# Nanobody mutations against the ribosomal silencing factor RsfS

The site on RsfS from Actinomycetota posed a problem of mixed chemistry. Aliphatic and aromatic side chains lay across its strands, helices and loops, with charged groups among them. A binder had to cover the greasy surface without leaving those charges stranded away from water. All structures and outcomes described here were model predictions, and none came from an experiment.

Target sequence: MLDTKEIVRIATYKAYEKKAENIIVLDLRNLLSITDYFVICEGKNERQVDYISDFIQEKLREKKEKPIGVEGKGKNGWILLDYGSVVIHVFTTEVRDYYQIERLWKDAPQIEWEENPKHKV

Starting nanobody (VHH): EVQLVESGGGLVQPGGSLRLSCTASGMTFTLVFMGWYRQAPGNQRELAATITQKDTTVYADSVKGRFTISRDKNTVYLQMNSLKPEDTAVYYCHLLARGIGGGIGPYWGQGTQVTVSS

Folding the sequences together gives this model.
């Protein structure tokens, strides 16, 4: 079972590996009761949103992490992956711009994430 | 299923006030946020105001100081004062919540029309 930071690391790196853009991590521990972090990213189209979501889920499953729930599909422009302490949002660019959900927590700390995590770690 | 029931829209003169309400029903849930987005004809839908489970509020710059959002359990209210013609739009109730049986989804109301006109 992975700790929360490991889930975030896998989600961000695997999203990056599938060419997701504008990947951010919000620390919501002081703002929400139901989760600790949002991972928010975007794909250029509906199919890429499906690919990013499927890839993240596959890699977390390999580490024995199962989502509590999955909502939406690429055709909706917004997929939400609920891992309890981490909620992952995969948008198309258009739907992300439309809702601007990260503005709701503009004062939330952003957590740095690495595009190229060390292989030996 | 979650149902969002909106009320309070209508026609009002510039400088007037309206109070919108939206009640979420249909399941027990842990709230992430509730709020209001609005869409004027020919424009994209934009944030107006939102409130979190801990009563933290966020407002669009265009409504700060004029609109007040508040919440009582599963009902959110938007007090709109000093209304301007540019506030004319369809106002959509929005909810992001996790249900007791799992699942977290964005839910939307059908919208209520606010028209500010002489």
């Amino acid at each position: 079972m992975l700790d929360t930071k490991e889930i975030v690391r896998i989600a961000t790196y695997k999203a990056y590996e599938k060419k997701a853009e504008n990947i951010i991590v919000l620390d919501l521990r002081n703002l929400l009761s139901i989760t600790d972090y949002f991972v928010i990213c975007e794909g250029k189209n509906e199919r890429q949103v499906d690919y990013i979501s499927d890839f993240i889920q596959e890699k977390l499953r390999e580490k024995k992490e199962k989502p509590i729930g999955v909502e939406g599909k690429g055709k909706n422009g917004w997929i939400l992956l609920d891992y309890g302490s981490v909620v992952i949002h995969v948008f198309t660019t258009e739907v992300r711009d439309y809702y601007q959900i990260e503005r709701l927590w503009k004062d939330a700390p952003q957590i740095e994430w690495e595009e190229n995590p060390k292989h030996k770690v | 299923e979650v149902q969002l029931v909106e009320s309070g829209g209508g026609l009002v003169q510039p400088g007037g006030s309206l109070r919108l309400s939206c009640t979420a029903s249909g399941m027990t849930f842990t709230l992430v946020f509730m709020g209001w987005y609005r869409q004027a004809p020919g424009n994209q839908r934009e944030l107006a105001a939102t409130i979190t489970q801990k009563d933290t509020t966020v407002y669009a710059d265009s409504v700060k100081g004029r609109f007040t959002i508040s919440r009582d359990k599963n009902t959110v209210y938007l007090q709109m004062n000093s209304l301007k013609p540019e506030d004319t739009a369809v106002y959509y109730c929005h909810l992001l919540a996790r249900g007791i049986g799992g699942g977290i989804g964005p839910y939307w109301g059908q919208g209520t029309q606010v028209t500010v006109s002489s």

Residues are numbered sequentially along each chain, without an antibody numbering scheme. At the start, the binder's CDR1 and CDR2 covered the target's Ile34, Leu104 and Trp105, its CDR3 lay over Trp78, Leu80 and Asp82, and its framework met Tyr98 and Tyr99. Each mutant was made from the best design so far and compared with it.

## Leucine 96 to phenylalanine

The predicted binding outlook for this CDR3 mutation was strongly positive. Leu96 had only grazed the target's Leu80, whereas the phenylalanine packed against both Leu80 and His89, probably because its larger ring could span the gap to the strands. The binder's Leu47 also gained a backbone hydrogen bond to the target's Tyr98. Phe96 was carried forward.

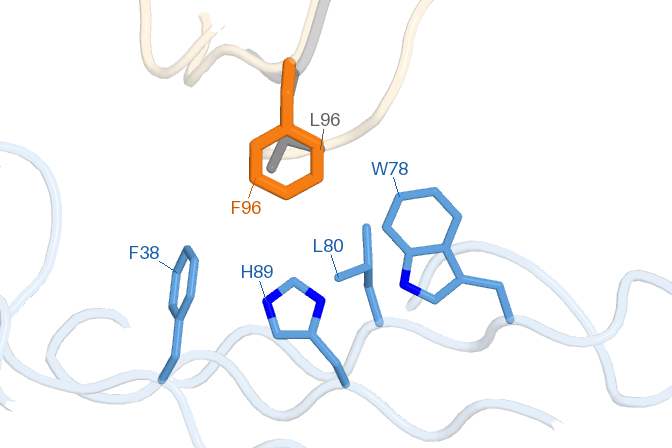
Leucine 96 to phenylalanine near the target's Leu80 and His89, with the old side chain gray, the new one orange and target residues blue. Only one of the repeated predictions is pictured each time, with dashes for its possible hydrogen bonds; the text follows the consensus of the predictions, so the two can differ.

## Glycine 102 to glutamine and glycine 105 to lysine

Should both CDR3 mutations be made, the prediction ran, recognition of the target would improve. Gln102 only brushed the target's Ile68, much as the glycine had. Lys105 turned a glancing contact into packing on the target's Glu71, where a positive side chain was a reasonable match. The binder's Gln53 regained hydrogen bonding to the target's Ser33, although the new Leu47 bond was lost. Both mutations were kept, with their separate contributions unknown.

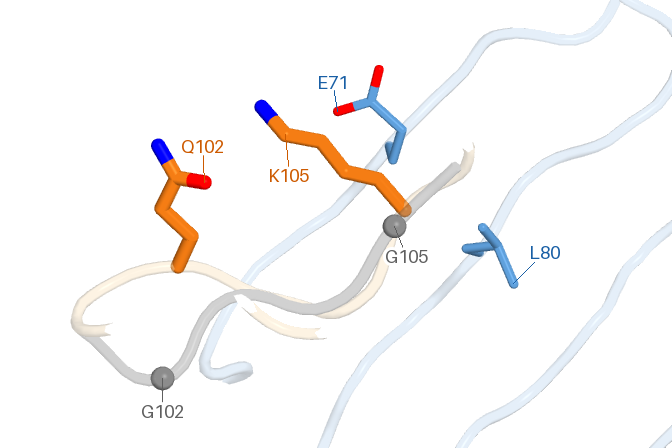
Glycine 105 to lysine and glycine 102 to glutamine, with the target's Glu71 and Leu80.

## Threonine 50 to asparagine and arginine 98 to threonine

Applied to the best design so far, this pair disfavored predicted binding. In CDR2, Asn50 packed on the target's Leu104 just as threonine had. In CDR3, Arg98 had formed a salt bridge with the target's Asp82 and hydrogen bonds to the backbone of Ile34 and Gly84. The short, neutral threonine merely packed on Ile34, making that loss the likelier cause. Neither mutation was kept.

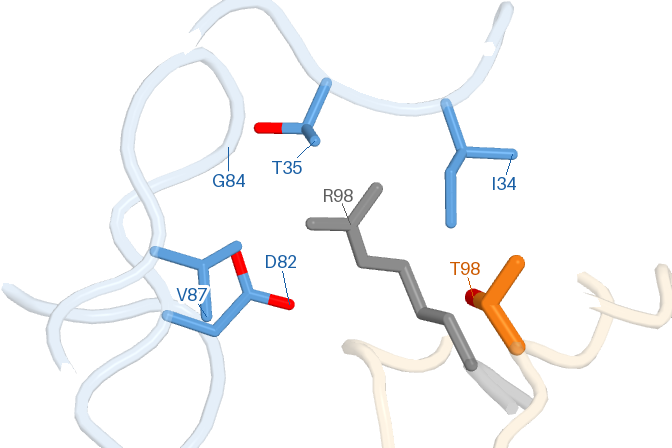
Arginine 98 to threonine beside the target's Ile34, Asp82 and Gly84.

## Phenylalanine 33 to threonine, lysine 54 to isoleucine and valine 58 to glutamine

Once these mutations were made, the binder was expected to grip more loosely than the best design so far. In CDR1, Thr33 touched the target's Trp105 instead of Leu104. In CDR2, Ile54 still packed on the target's Leu31 but lost the lysine's hydrogen bond to the Asn30 backbone. Gln58 left the target's Arg103 and Leu104 for Lys106 and Asp107. Weaker hydrophobic cover of Leu104 may have let the binder shift, and the mutant was dropped.

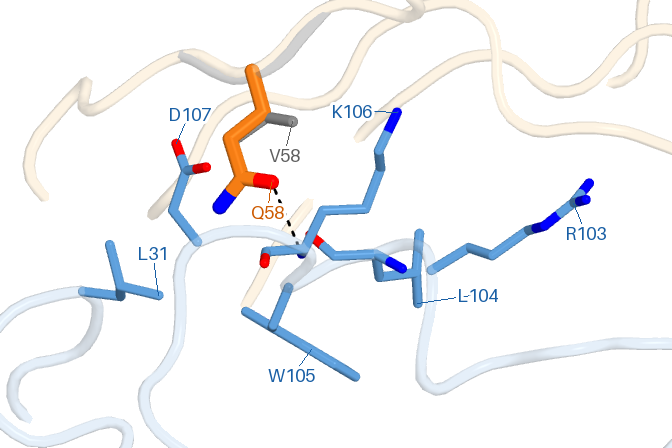
Valine 58 to glutamine near the target's Arg103, Leu104, Lys106 and Asp107, with the old binder laid onto the new pose.

## Isoleucine 104 to methionine and proline 106 to asparagine

With both CDR3 mutations in place, the modelled binder engaged the target better than the best design so far. Met104 kept the backbone hydrogen bond to the target's Asp82 and the contact with Val87, and its flexible side chain also reached Ile34, Thr35 and Phe38. Asn106 packed on the target's Trp78, whereas the proline had by then only skimmed Glu71 and Leu80. Either mutation could have supplied the gain, and both were carried forward.

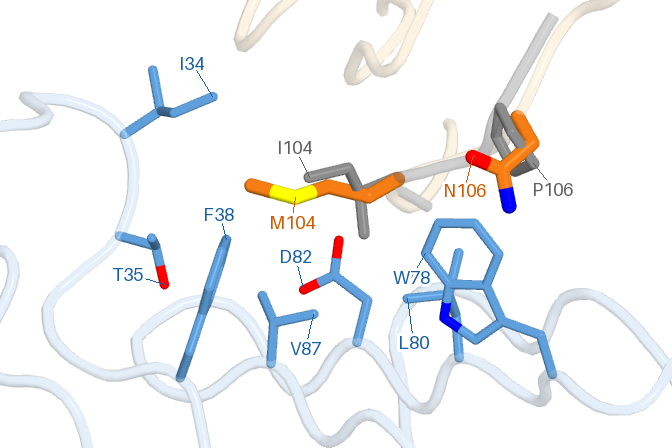
Isoleucine 104 to methionine and proline 106 to asparagine, with the target's Ile34, Phe38, Trp78 and Val87.

## Threonine 50 to serine and arginine 98 to tyrosine

The computed binding outlook for this pair was negative. Ser50 preserved the contact with the target's Leu104. Tyr98 lay against the target's Ile34 but made none of the arginine's polar bonds, and a neutral ring could not pair with the charge of Asp82. Extra contacts from the binder's Leu47, Met104 and Asn106 apparently did not compensate, and the mutant was set aside.

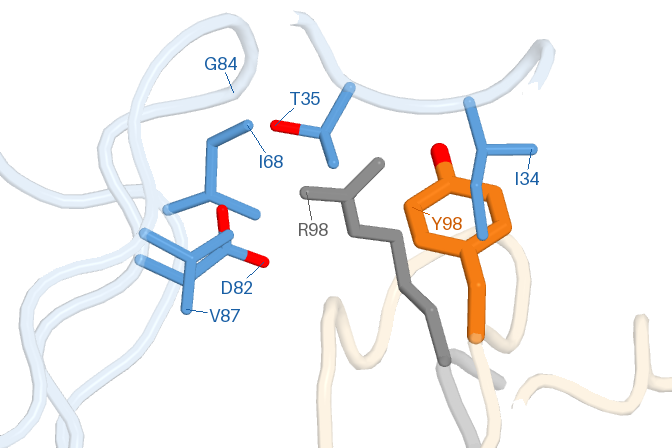
Arginine 98 to tyrosine among the target's Ile34, Ile68, Asp82 and Gly84.

## Phenylalanine 33 to threonine

With this mutation made alone, recognition was predicted to deteriorate. The phenylalanine had covered the target's Ile101 and Leu104, while the smaller threonine touched only Trp105. The binder's Tyr37 also lost its hydrogen bond to the backbone of the target's Tyr99. This single change suggested that the helical patch needed a large hydrophobic partner, so Phe33 stayed.

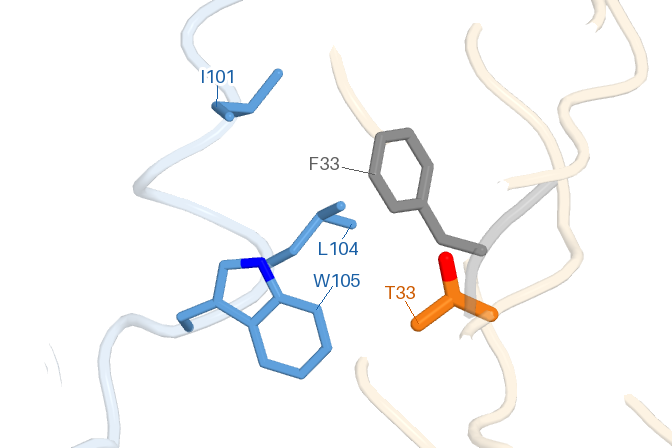
Phenylalanine 33 to threonine facing the target's Ile101, Leu104 and Trp105.

## Valine 58 to isoleucine and arginine 98 to leucine

Applied together, these mutations strongly disfavored predicted binding, and the binder could no longer be placed reliably on the target. No new contacts could therefore be read. Leucine was unable to supply the arginine's salt bridge or side-chain hydrogen bonds, a plausible cause, though the bulkier Ile58 may have contributed. Both were discarded.

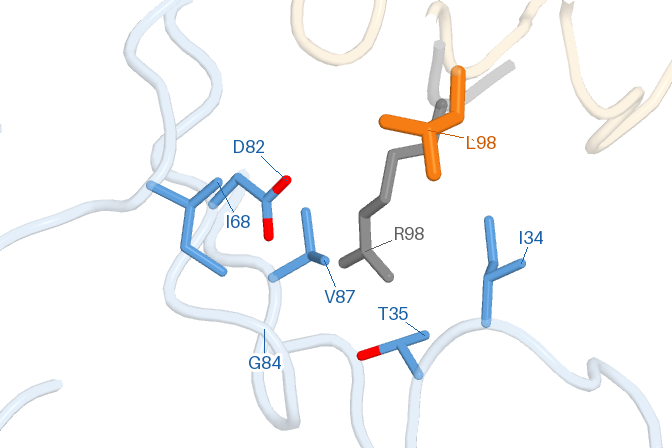
Arginine 98 to leucine, with the target's Ile34, Asp82 and Gly84.

## Phenylalanine 96 to tryptophan, glycine 103 to lysine and asparagine 106 to glutamate

Once these CDR3 mutations were made, the expected grip was far looser, and the binding geometry was uncertain. Tryptophan might have crowded the target's Leu80 and His89. Lysine added bulk where glycine had sat near the target's Ile68 and Gly69, and glutamate may have put a negative charge near its Glu71. These explanations could not be separated, and nothing was kept.

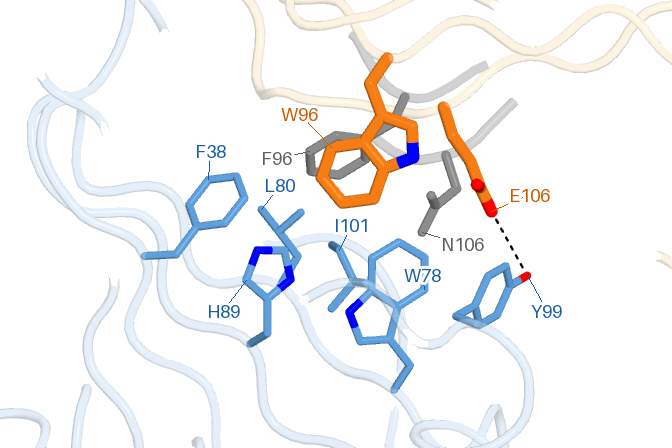
Phenylalanine 96 to tryptophan and asparagine 106 to glutamate, with the target's Trp78, Leu80 and His89.

## Valine 58 to asparagine, glutamine 102 to glycine and asparagine 106 to histidine

With this trio in place, predicted engagement was far worse than for the best design so far. Yet Asn58 still packed on the target's Arg103 and Leu104, Gly102 still grazed Ile68, and His106 still met Trp78. The contacts did not explain the drop, and the mutant was abandoned.

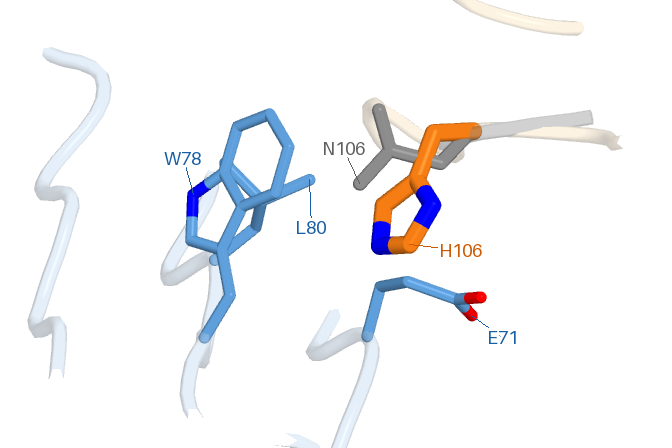
Asparagine 106 to histidine near the target's Glu71, Trp78 and Leu80.

## Valine 58 to threonine and phenylalanine 96 to isoleucine

The modelled binding outlook for this pair was strongly negative. Thr58 kept the target's Leu104 but lost Arg103, and Ile96 exchanged the target's Leu80 and His89 for Trp78. The binder's Thr52 also came off the target's Leu104. A polar group at 58 or branching near the backbone at 96 may have fitted poorly, and neither mutation was retained.

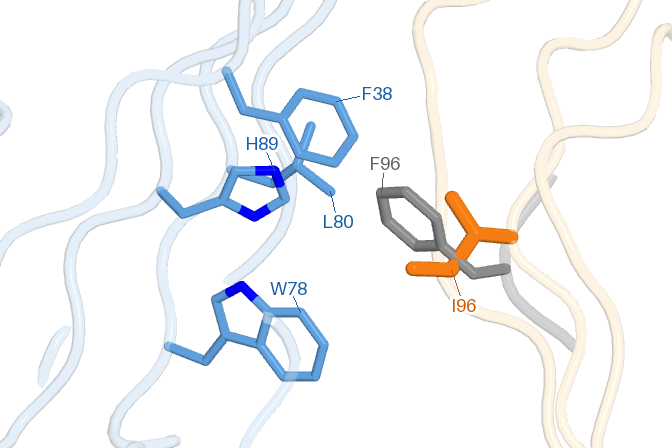
Phenylalanine 96 to isoleucine beside the target's Trp78, Leu80 and His89.

## Threonine 52 to serine, glutamine 53 to valine and methionine 104 to alanine

With these mutations made, recognition was predicted to continue roughly unaltered. In CDR2, Ser52 kept the target's Trp105 but lost Leu104, and Val53 gave up a hydrogen bond to the Leu31 backbone. Ala104 shed the methionine's packing while keeping the backbone bond to the target's Asp82. That packing may have been dispensable, or offset by gains such as a backbone bond from Asn106 to the target's Glu71. The best design so far stood.

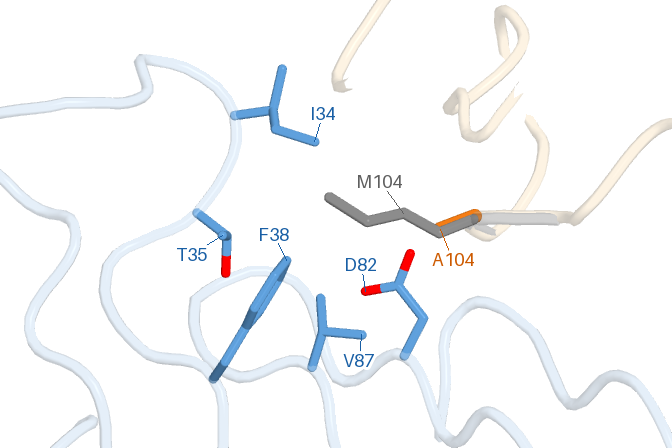
Methionine 104 to alanine, with the target's Ile34, Phe38, Asp82 and Val87.

## Glutamine 53 to leucine, arginine 98 to tryptophan and glutamine 102 to leucine

Applied to the best design so far, this set heavily disfavored computed binding. Leu53 lost the hydrogen bond to the target's Leu31 backbone, and Leu102 found no stable partner. Trp98 packed on the target's Ile34 without bonding to Asp82 or the nearby backbone. Hydrophobic bulk again seemed a poor substitute for the arginine, and the mutant was rejected.

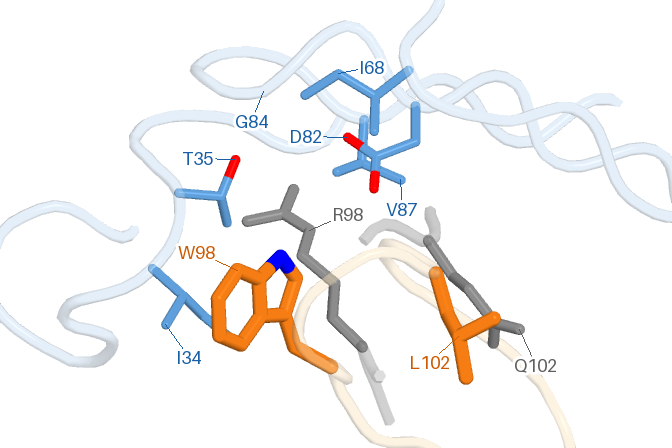
Arginine 98 to tryptophan and glutamine 102 to leucine, with the target's Ile34, Ile68, Asp82 and Gly84.

## Tyrosine 59 to phenylalanine

Once this CDR2 mutation was made, the binder was expected to grip about as tightly as before. Both residues bonded to the target's Arg103 through their own backbone, which probably explained why the hydroxyl mattered little. Tyr59 was left in place.

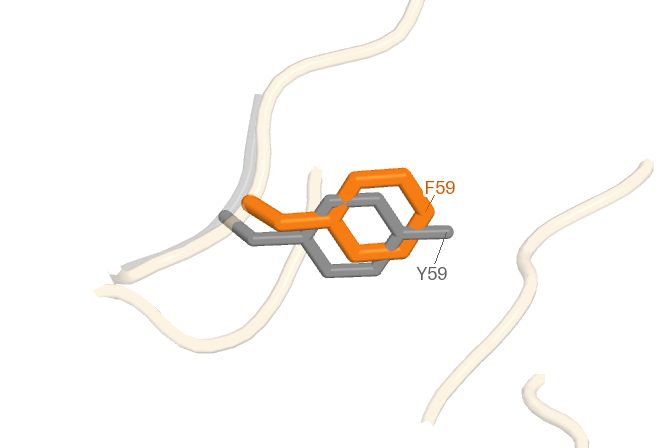
Tyrosine 59 to phenylalanine, with no target residue close enough to be drawn.

## Threonine 52 to asparagine, lysine 54 to alanine and phenylalanine 96 to leucine

With these mutations in place, predicted engagement was better than for the best design so far. Asn52 kept the packing on the target's Leu104 and Trp105 and added a hydrogen bond to the Leu104 backbone. Ala54 let go of the target's Asn30 and Leu31, and the restored Leu96 only skimmed Leu80. The new bond was a plausible source of the gain, though it was not isolated. The ring at 96, valuable earlier, was evidently not essential in this setting. All three were carried forward.

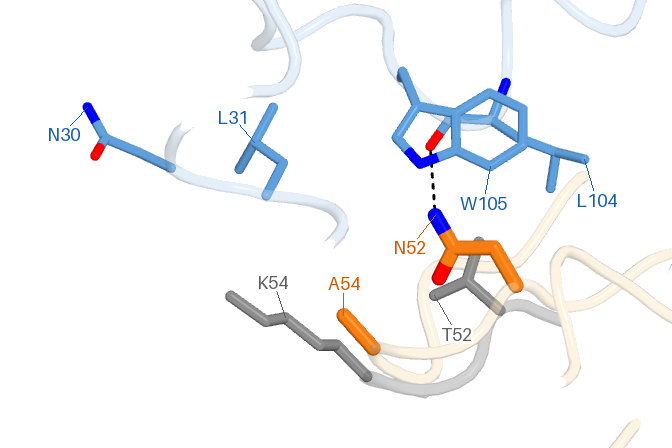
Threonine 52 to asparagine and lysine 54 to alanine, with the target's Asn30, Leu31, Leu104 and Trp105.

## Asparagine 52 to serine and asparagine 106 to tyrosine

The predicted binding outlook for this pair was about neutral. Ser52 lost the hydrogen bond to the target's Leu104 and the packing on Trp105. Tyr106 spread over the target's Glu71, Trp78 and Leu80, trading a backbone bond with Glu71 for a bond to the Trp78 backbone. Loss and gain may have cancelled, and neither mutation was adopted.

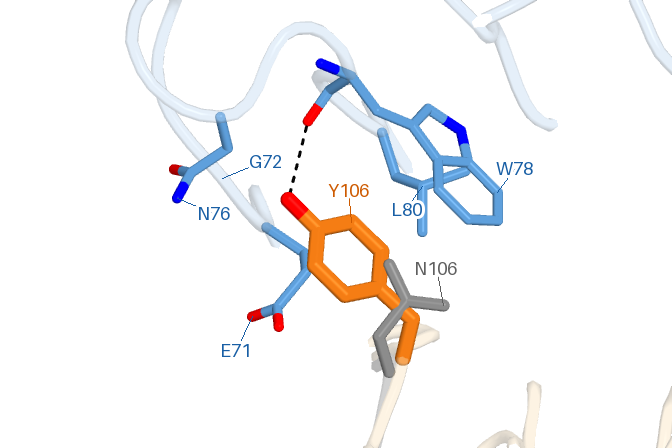
Asparagine 106 to tyrosine against the target's Glu71, Trp78 and Leu80.

## Isoleucine 51 to tyrosine

Should this CDR2 mutation be made, the prediction ran, recognition would remain much the same. Both side chains made only glancing contact with the target's Leu104, so the ring seemed to add little, and contacts elsewhere were both gained and lost. Ile51 was retained.

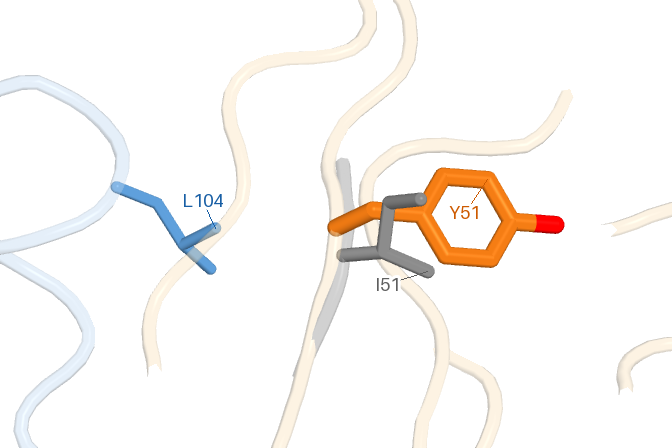
Isoleucine 51 to tyrosine near the target's Leu104.

## The final design

The best design overall came from the mutant that introduced Asn52 and Ala54 and restored Leu96. It also carried Gln102, Met104, Lys105 and Asn106. Its interface was modelled with confidence, and it was predicted to bind far better than the starting nanobody.

Final sequence: EVQLVESGGGLVQPGGSLRLSCTASGMTFTLVFMGWYRQAPGNQRELAATINQADTTVYADSVKGRFTISRDKNTVYLQMNSLKPEDTAVYYCHLLARGIGQGMKNYWGQGTQVTVSS

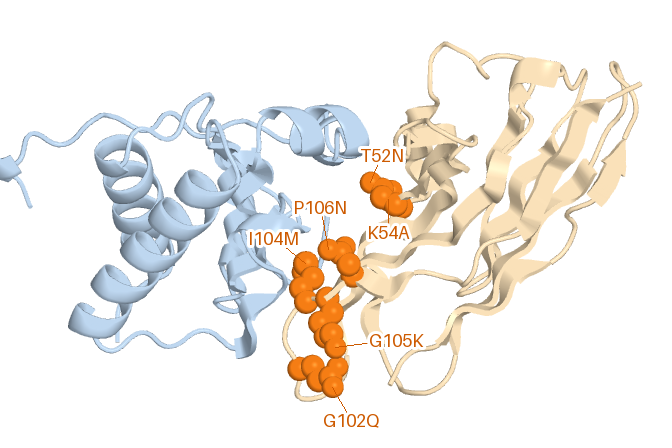
The whole final complex, with the target pale blue, the binder pale orange and side chains that differ from the start as orange spheres.

## What the target wanted from a binder

The predictions favored arginine at binder position 98, paired with the target's Asp82 and bonded to the backbone of Ile34 and Gly84. Every mutant that replaced it fared worse, although each carried other mutations too.

Around the target's Leu104, they favored a large hydrophobic ring at binder position 33, valine at 58 and a small residue at 50, with asparagine at 52 to reach the backbone. Threonine at 33 was unfavorable even alone, and every substitution at 58 belonged to a poorer mutant.

Over the target's strands, the favored CDR3 had a backbone bond from position 104 to Asp82, lysine at 105 beside Glu71, and asparagine or tyrosine at 106 on Trp78. Position 96 accepted phenylalanine or leucine depending on context, while tryptophan and isoleucine appeared only in much poorer mutants. The framework's Tyr37, Gln44 and Trp108 completed the interface at the target's Tyr98 and Tyr99, and the mutations tried at binder positions 51 and 59 mattered little. Above all, the predictions argued against shrinking the ring at 33 or trading the charged anchor at 98 for a neutral side chain.